Tuning a nanobody against a Burkholderia ABC transporter

The target, an ABC transporter from Burkholderia or one domain of it: MPLAEHIDEVLGEREGHRAPRERFELELEDHLDPRSADQALRGVIDWGRYAGLLDYDDHTRTFGR

The starting binder, a 124-residue nanobody: QVQLVESGGGSVQAGGSLRLSCAASGSISDYDVLAWFRQAPGKGREGVAVIIGIILYRDAVKGRFTISQDNAKNTLYLQMNSLKPEDTAMYYCAAQRLSDYFDSGGNIEPTVYWGQGTQVTVSS

A model of the two together, with the target as the first chain:
């Protein structure tokens, strides 16, 4: 399952539509080294915000919608 | 450096469908990020769909629009179904190598390649 599709599914299932970044980091680190997992998530966060498609709170390190 | 050329725009009645194409002058598989944005008159440019190893959609288009790529044809697509008047906009494709983004210190705008846009007009 693609990471962003998974993030979107998790947010759709949770009350308040939020999930901590660490949840997805741990999943990626099962398949990628930590640097590659971090880079993938940073890209998704930055592009999601740039395109207006995804919210991310830097202070709480959580994804939202 | 890649050149991107959109096509497939036009006028359609509400409820109709259009398929946008974005032809790349080079190998589209060299890019980590592929996207469609749109801009309506008097509004800011907004993202519609982004492929970044994963696919993100604007909530307003989920279930109606599908982004896809064909690496053999070096083409990015946007299939637009159940079109609404609020989908009226100039549609732009975009591409970025994440290595360029990271090398720039996390600045997206200067490392993005943009097409010239194709107009989509949906009448009621």
């Amino acid at each position: 399952m693609p990471l962003a599709e998974h993030i979107d599914e998790v947010l759709g299932e949770r009350e308040g539509h939020r999930a901590p970044r660490e949840r997805f980091e741990l999943e990626l680190e099962d398949h990628l080294d930590p640097r590659s997992a971090d880079q993938a998530l940073r890209g998704v966060i930055d592009w999601g915000r740039y395109a207006g498609l995804l919210d991310y709170d830097d202070h709480t390190r959580t994804f939202g919608r | 450096q890649v050149q991107l050329v959109e096509s497939g725009g036009g006028s359609v009645q509400a409820g109709g469908s259009l398929r946008l194409s974005c032809a790349a002058s080079g190998s589209i598989s060299d890019y980590d990020v592929l996207a469609w944005f749109r801009q309506a008159p008097g509004k800011g440019r907004e993202g519609v769909a982004v492929i970044i190893g994963i696919i993100l959609y604007r909530d307003a288009v989920k279930g109606r629009f599908t982004i896809s790529q064909d690496n053999a044809k070096n083409t990015l697509y946007l299939q637009m179904n159940s079109l609404k008047p609020e989908d009226t906009a100039m549609y732009y494709c975009a591409a970025q190598r994440l290595s360029d983004y990271f090398d720039s210190g996390g600045n997206i705008e200067p490392t993005v390649y943009w097409g010239q846009g194709t107009q989509v007009t949906v009448s009621s």

The site is largely helical. The target's Trp47 and Tyr50 meet the binder's framework and CDR loops, with Asp46 beside them under CDR3. CDR2 lies against the target's N-terminal segment, Val44 and Leu53. Residues are numbered sequentially along each chain, not by an antibody scheme.

All structures and outcomes here are computed, not measured. Each step applies one or two swaps to the incumbent, the best binder so far, and they carry forward only if the variant replaces it.

1. Is Leu56→Lys with Val112→Ile a gain-of-affinity change? No, predicted affinity falls sharply. In the incumbent, Leu56 rests on the target's Ala4 and Leu53, and Val112 on the target's Trp47. The variant cannot be placed reliably, so its contacts are unknown. A charge in a nonpolar spot is a plausible cause, but neither swap is tested alone.

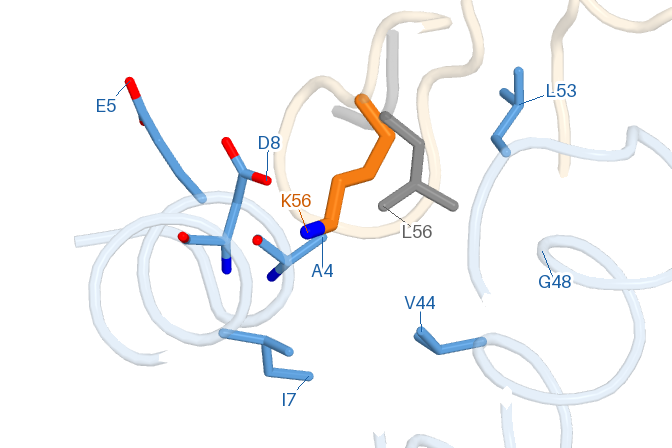
Leu56→Lys, laid onto the earlier design's pose near target Ala4 and Leu53, with the old side chain gray, the new one orange and target residues blue. The close-ups each come from a single predicted structure, whose polar contacts are dashed; the discussion ignores those that don't recur across predictions.

2. Does Gly53→Phe with Ile54→Phe make a better binder? Yes, it is predicted to bind better and becomes the incumbent. In CDR2, Gly53 has no steady contact, whereas Phe53 reaches the target's Leu28 and Ala40. The binder's Phe54 keeps the target's Leu3 and Val44 and trades Pro2 and Ala4 for Ile7, Phe24 and Leu28. The rings appear to fill a hydrophobic patch together, though their shares cannot be separated here.

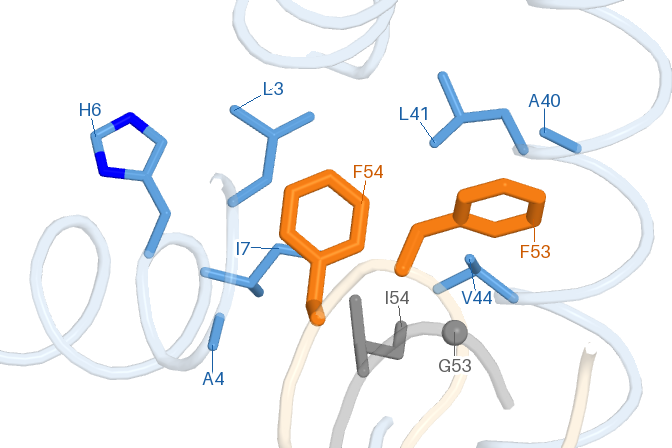
Gly53→Phe and Ile54→Phe beside target Leu3, Ile7, Ala40 and Val44.

3. Would Tyr101→Trp count as affinity maturation? No, computed affinity stays about flat. This CDR3 tyrosine touches and hydrogen-bonds to the target's Asp46. Tryptophan does both and also spreads over the target's Arg42 and Gly43, but the extra coverage brings no clear benefit.

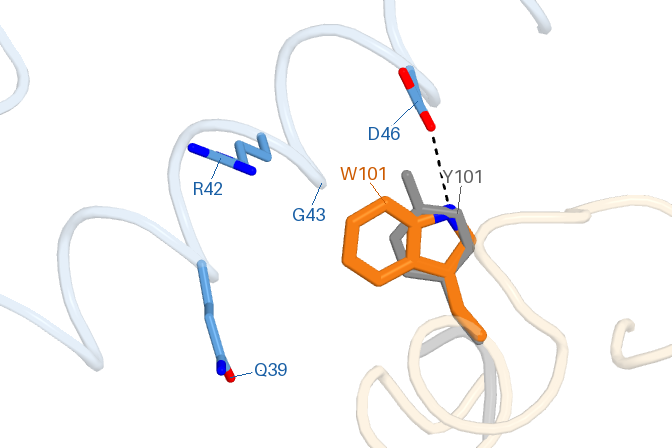
Tyr101→Trp beside target Arg42, Gly43 and Asp46.

4. Does Val33→Ser with Ile51→Lys favour or disfavour binding? It strongly disfavours predicted binding. The binder's Val33, in CDR1, sits against the target's Trp47, while Ile51 in CDR2 has no steady partner on the target. No trustworthy arrangement emerges for the variant. Both swaps replace hydrophobic side chains with polar ones, and either could be responsible.

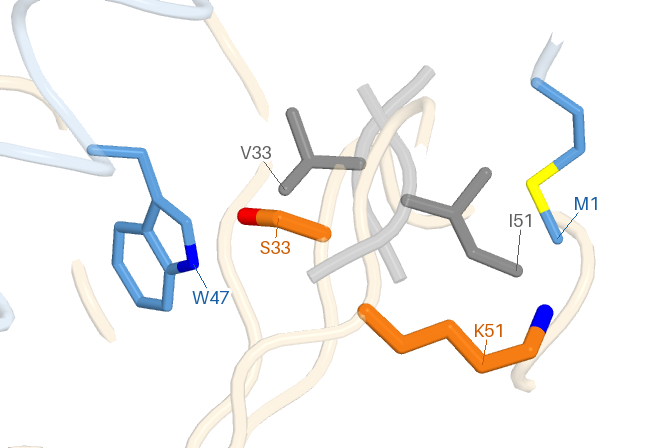
Val33→Ser and Ile51→Lys with target Met1 and Trp47.

5. Is Phe54→Ile with Phe102→Tyr likely to strengthen binding? No, it is predicted to weaken it greatly. The binder's Ile54 touches only the target's Leu3, Ala4 and Glu5, while binder Phe53 loses target Leu28 and binder Leu56 loses target Leu54. In CDR3, Tyr102 keeps the contact with the target's Gln39 and adds a hydrogen bond to its backbone, so the lost CDR2 packing is the likelier cause.

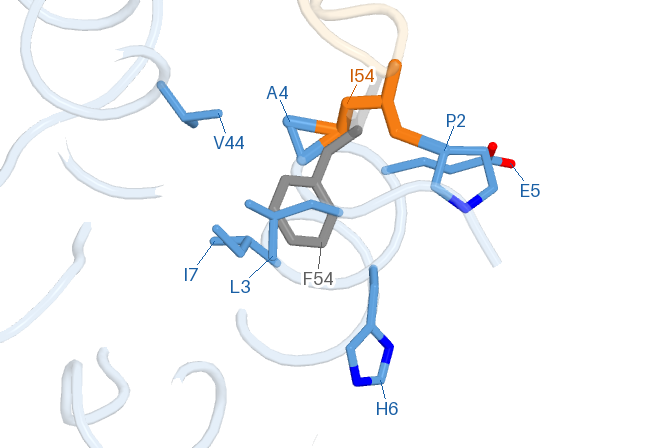
Phe54→Ile beside target Leu3, Ala4, Glu5 and Val44.

6. Is the Phe54→Tyr version a better binder than the incumbent? No, they are predicted to be on par. Tyrosine keeps the ring's contacts with the target's Leu3, Ile7, Phe24, Leu28 and Val44, and adds a hydrogen bond to its Glu27. That bond may only repay the cost of taking the hydroxyl out of water.

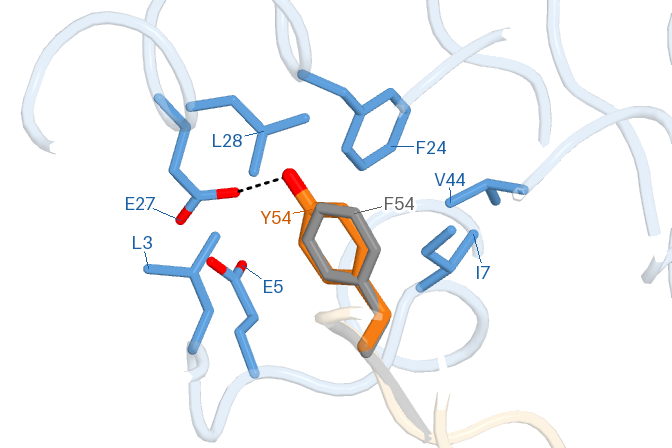
Phe54→Tyr among target Ile7, Phe24, Glu27 and Leu28.

7. Would Phe53→Tyr with Phe54→Leu mature affinity? No, it erodes modelled affinity. The binder's Tyr53 keeps target Ala40 but loses Leu28, and its Leu54 retains only target Leu3 and Val44. Binder Asp59 also comes near the like-charged target Asp8. A less completely filled hydrophobic patch probably accounts for the decline.

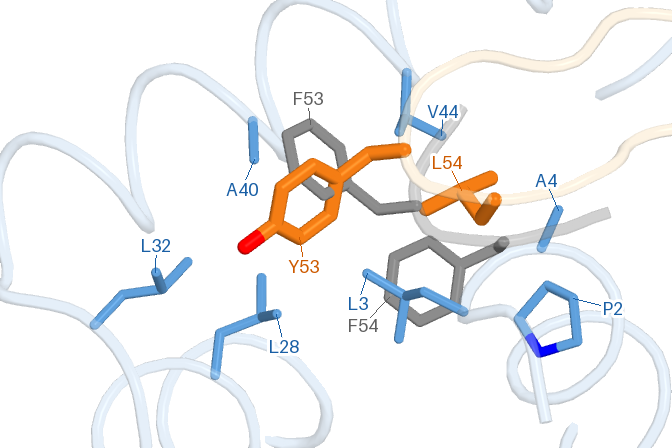
Phe53→Tyr and Phe54→Leu beside target Leu3, Leu28, Ala40 and Val44.

8. Does Val33→Leu with Gly106→Arg favour or disfavour binding? It does neither in the prediction. Leucine, like valine, leans on the target's Trp47. In CDR3, where glycine has no steady contact, Arg106 forms a salt bridge with the target's Asp46 but lies against its positive Arg42. Binder Ile52 also loses target Gly43 and Trp47, so gains and losses may cancel.

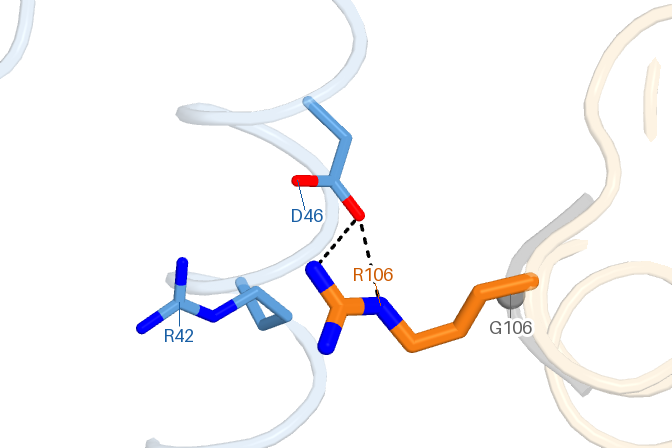
Gly106→Arg beside target Arg42 and Asp46.

9. Is Leu56→Pro with Ile108→Tyr likely to strengthen binding? No, much weaker binding is expected. The incumbent's Leu56 touches target Leu53 and Leu54, and its CDR3 Ile108 nestles against target Asp46, Trp47 and Tyr50. The variant has no dependable bound structure. Proline could distort the CDR2 backbone, or tyrosine could crowd the helix.

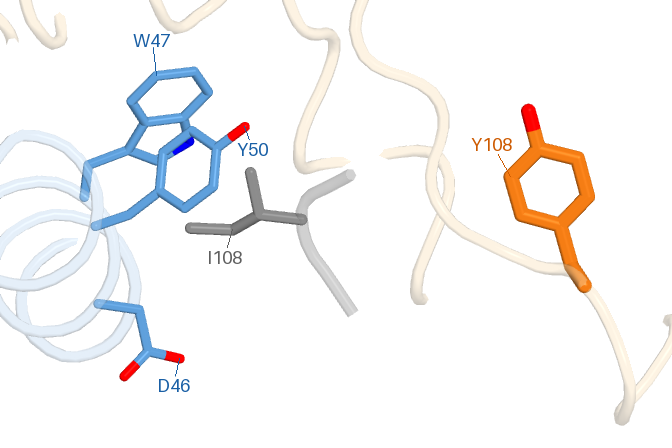
Ile108→Tyr, laid onto the earlier design's pose, with target Asp46, Trp47 and Tyr50.

10. Does Ile52→Tyr with Tyr101→Glu bring a gain in affinity? No, predicted affinity drops steeply. In CDR2, Tyr52 keeps target Gly43 and Val44 but exchanges Trp47 for Ala40. Binder Glu101 gives up the hydrogen bond and packing with target Asp46, plausibly because the two acids repel. The binder's Phe53 and Phe102 also lose target Leu28 and Gln39, respectively, so both loops suffer.

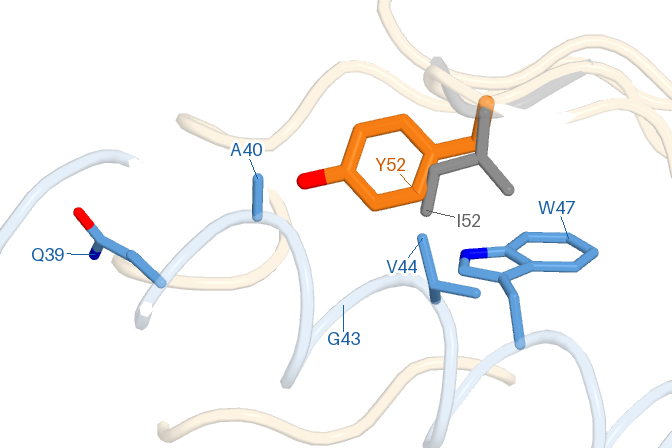
Ile52→Tyr beside target Ala40, Gly43, Val44 and Trp47.

11. Does Phe53→Met with Phe102→Gln make a better binder? No, it is predicted to be a far poorer one. Methionine leaves the target's Leu28 and Ala40 and merely grazes its Pro2, while glutamine hardly reaches the target's Gln39. Binder Phe54 loses target Leu28 too, which suggests that the adjacent CDR2 rings support each other, although either swap may contribute.

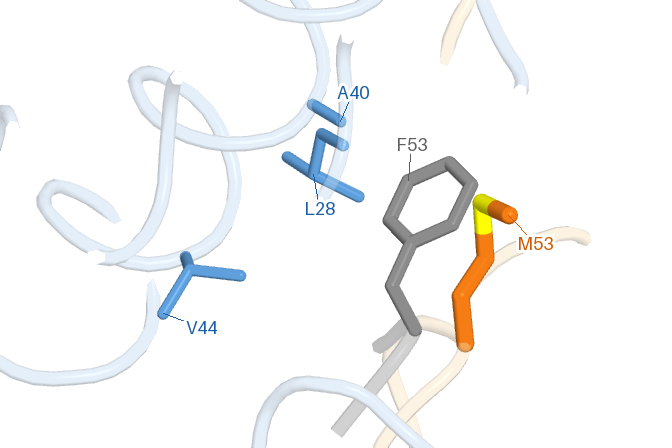
Phe53→Met with target Leu28, Ala40 and Val44.

12. Would Val33→Ser alone be an affinity-maturing change? No, it severely erodes computed affinity. As in step 4, the binder finds no convincing position, so this swap is enough without Ile51→Lys. Since valine and leucine both serve, the target's Trp47 seems to need a hydrophobic partner here, which small, polar serine cannot supply.

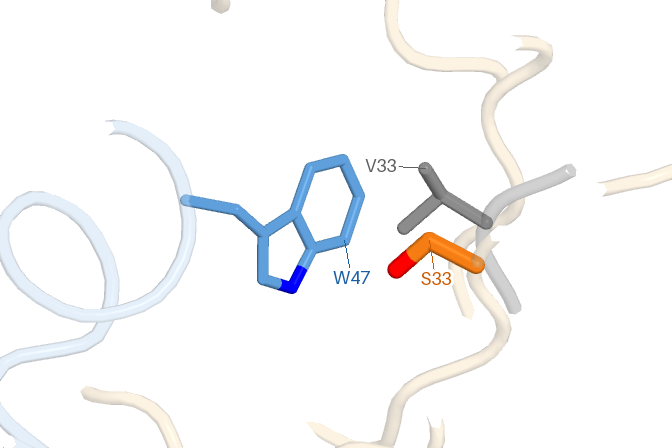
Val33→Ser with target Trp47.

13. Does Phe53→Tyr with Phe54→Ile favour or disfavour binding? It disfavours modelled binding. Binder Tyr53 again holds only target Ala40, and binder Ile54 meets target Glu5, Ile7 and Val44. As in step 7, neither reaches the target's Phe24 or Leu28. A new backbone hydrogen bond between binder Ile55 and target His6 apparently cannot compensate.

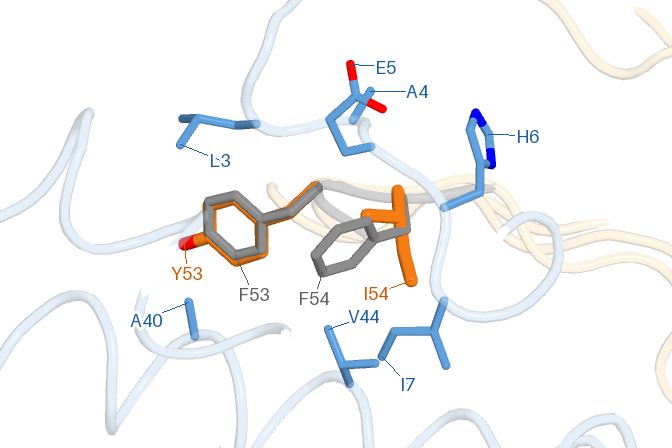
Phe53→Tyr and Phe54→Ile beside target Glu5, Ile7, Ala40 and Val44.

14. Is Phe54→Arg likely to strengthen binding? No, it is predicted to weaken it greatly. Arginine abandons the hydrophobic patch for the target's Pro2 and Glu5, and binder Phe53 slips off target Leu28. Size alone seems insufficient, presumably because a charged group is costly to bury among nonpolar side chains.

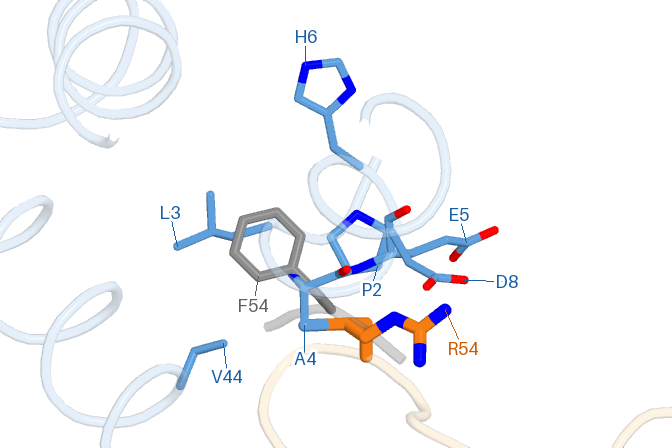
Phe54→Arg beside target Pro2, Leu3, Glu5 and Val44.

15. Is Tyr31→Trp with Leu56→Ile a gain-of-affinity change? Yes, predicted affinity improves, and both swaps join the incumbent. Binder Ile56 keeps target Leu53 and Leu54 and adds Ile7, while binder Phe54 gains target Glu27. Position 31, in CDR1, has no steady target contact before or after. The contacts point to a better fit from isoleucine's branching, but the paired swaps leave the credit open.

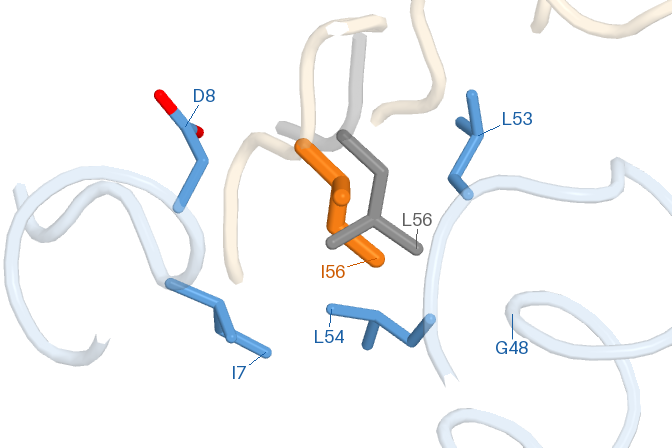
Leu56→Ile beside target Ile7, Leu53 and Leu54.

16. Is the Asp59→Leu version a better binder? Yes, it is predicted to be better and becomes the incumbent. The CDR2 aspartate forms a salt bridge with the target's Arg65, which leucine only brushes, and binder Phe54 loses target Glu27. These contacts do not explain the gain, but they caution against assuming that every modelled salt bridge is worth keeping.

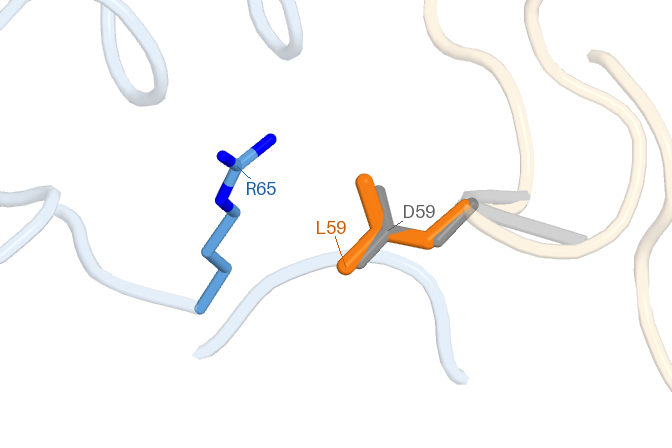
Asp59→Leu with target Arg65.

17. Would Phe54→Ile on its own mature affinity? No, computed affinity erodes sharply. Isoleucine keeps the target's Leu3, Ile7 and Val44 and adds Ala4, but misses Phe24 and Leu28. Binder Phe53 loses target Leu28, and binder Ile55 loses its backbone bond to target Glu5 and its contact with His6. This isolates the ring's importance and suggests that it also seats the neighbouring loop residues.

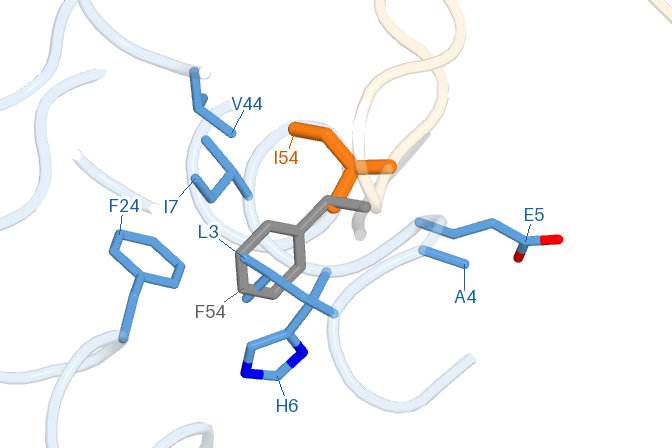
Phe54→Ile among target Leu3, Ala4, Ile7, Phe24 and Val44.

18. Does Tyr57→Glu with Thr111→Ile favour or disfavour binding? Neither, as predicted binding is about the same. In CDR2, Glu57 keeps the backbone hydrogen bond to the target's Asp8, though it loses tyrosine's packing and brings a like charge close. A bond made through the backbone may explain the tolerance. Position 111, in CDR3, has no steady target contact either way.

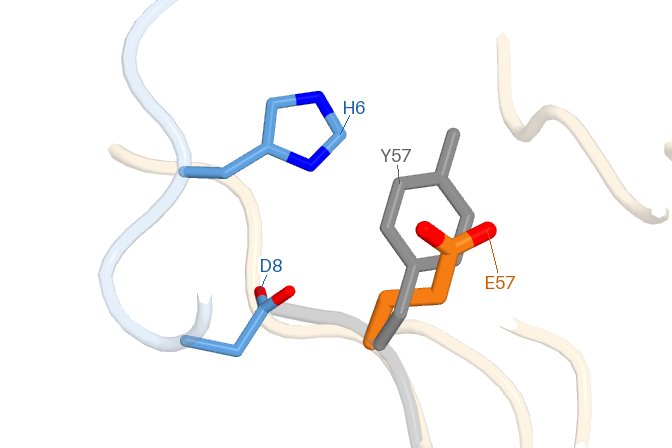
Tyr57→Glu beside target His6 and Asp8.

19. Is Ile55→Leu with Ile56→Phe likely to strengthen binding? No, weaker binding is predicted. Binder Leu55 preserves the backbone bonds to target Glu5 and Ile7 and the contact with His6. Binder Phe56 keeps target Ile7, Leu53 and Leu54 and adds Val44 and Gly48. No lost contact explains the decline; the ring may be too bulky, or position 55 may prefer isoleucine's shape.

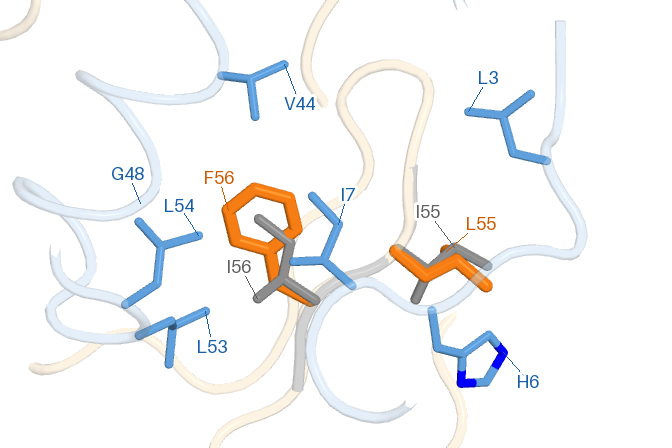
Ile55→Leu and Ile56→Phe beside target His6, Ile7, Val44, Gly48 and Leu53.

The best design overall is the incumbent from step 16, which carries Tyr31→Trp, Gly53→Phe, Ile54→Phe, Leu56→Ile and Asp59→Leu and is predicted to bind far better than the start.

Its sequence: QVQLVESGGGSVQAGGSLRLSCAASGSISDWDVLAWFRQAPGKGREGVAVIIFFIIYRLAVKGRFTISQDNAKNTLYLQMNSLKPEDTAMYYCAAQRLSDYFDSGGNIEPTVYWGQGTQVTVSS

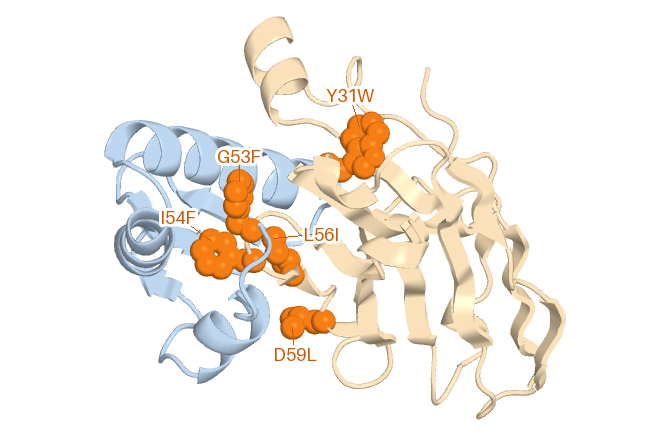
The whole final complex, with the target pale blue, the binder pale orange and the side chains that differ from the start as orange spheres.

The predictions favour an aromatic ring, phenylalanine or tyrosine, at binder position 54, reaching the target's Leu3, Ile7, Phe24, Leu28 and Val44. They also favour phenylalanine at binder position 53 and a branched aliphatic residue at 56, though those positions change only in paired swaps. Alongside them, backbone hydrogen bonds from binder residues 53, 55 and 57 tie CDR2 to the target's N-terminal segment. At binder position 59, leucine is preferred to aspartate for reasons the contacts leave unclear.

Around the target's Trp47 and Tyr50, the favoured binder has valine or leucine at 33 and retains the hydrophobic Phe37, Ile52, Ile108, Val112 and Trp114. Its Gln96, Tyr101 and Glu109 supply hydrogen bonds to the target's Trp47, Asp46 and Tyr50, respectively, and tryptophan serves about as well at 101.

In the binder, the predictions argue most clearly against serine at 33 and isoleucine or arginine at 54. Paired swaps also cast doubt on lysine, proline or phenylalanine at 56, tyrosine or methionine at 53, and an acid at 101. Added hydrogen bonds and salt bridges bring no clear predicted gain, so the hydrophobic packing deserves protection first.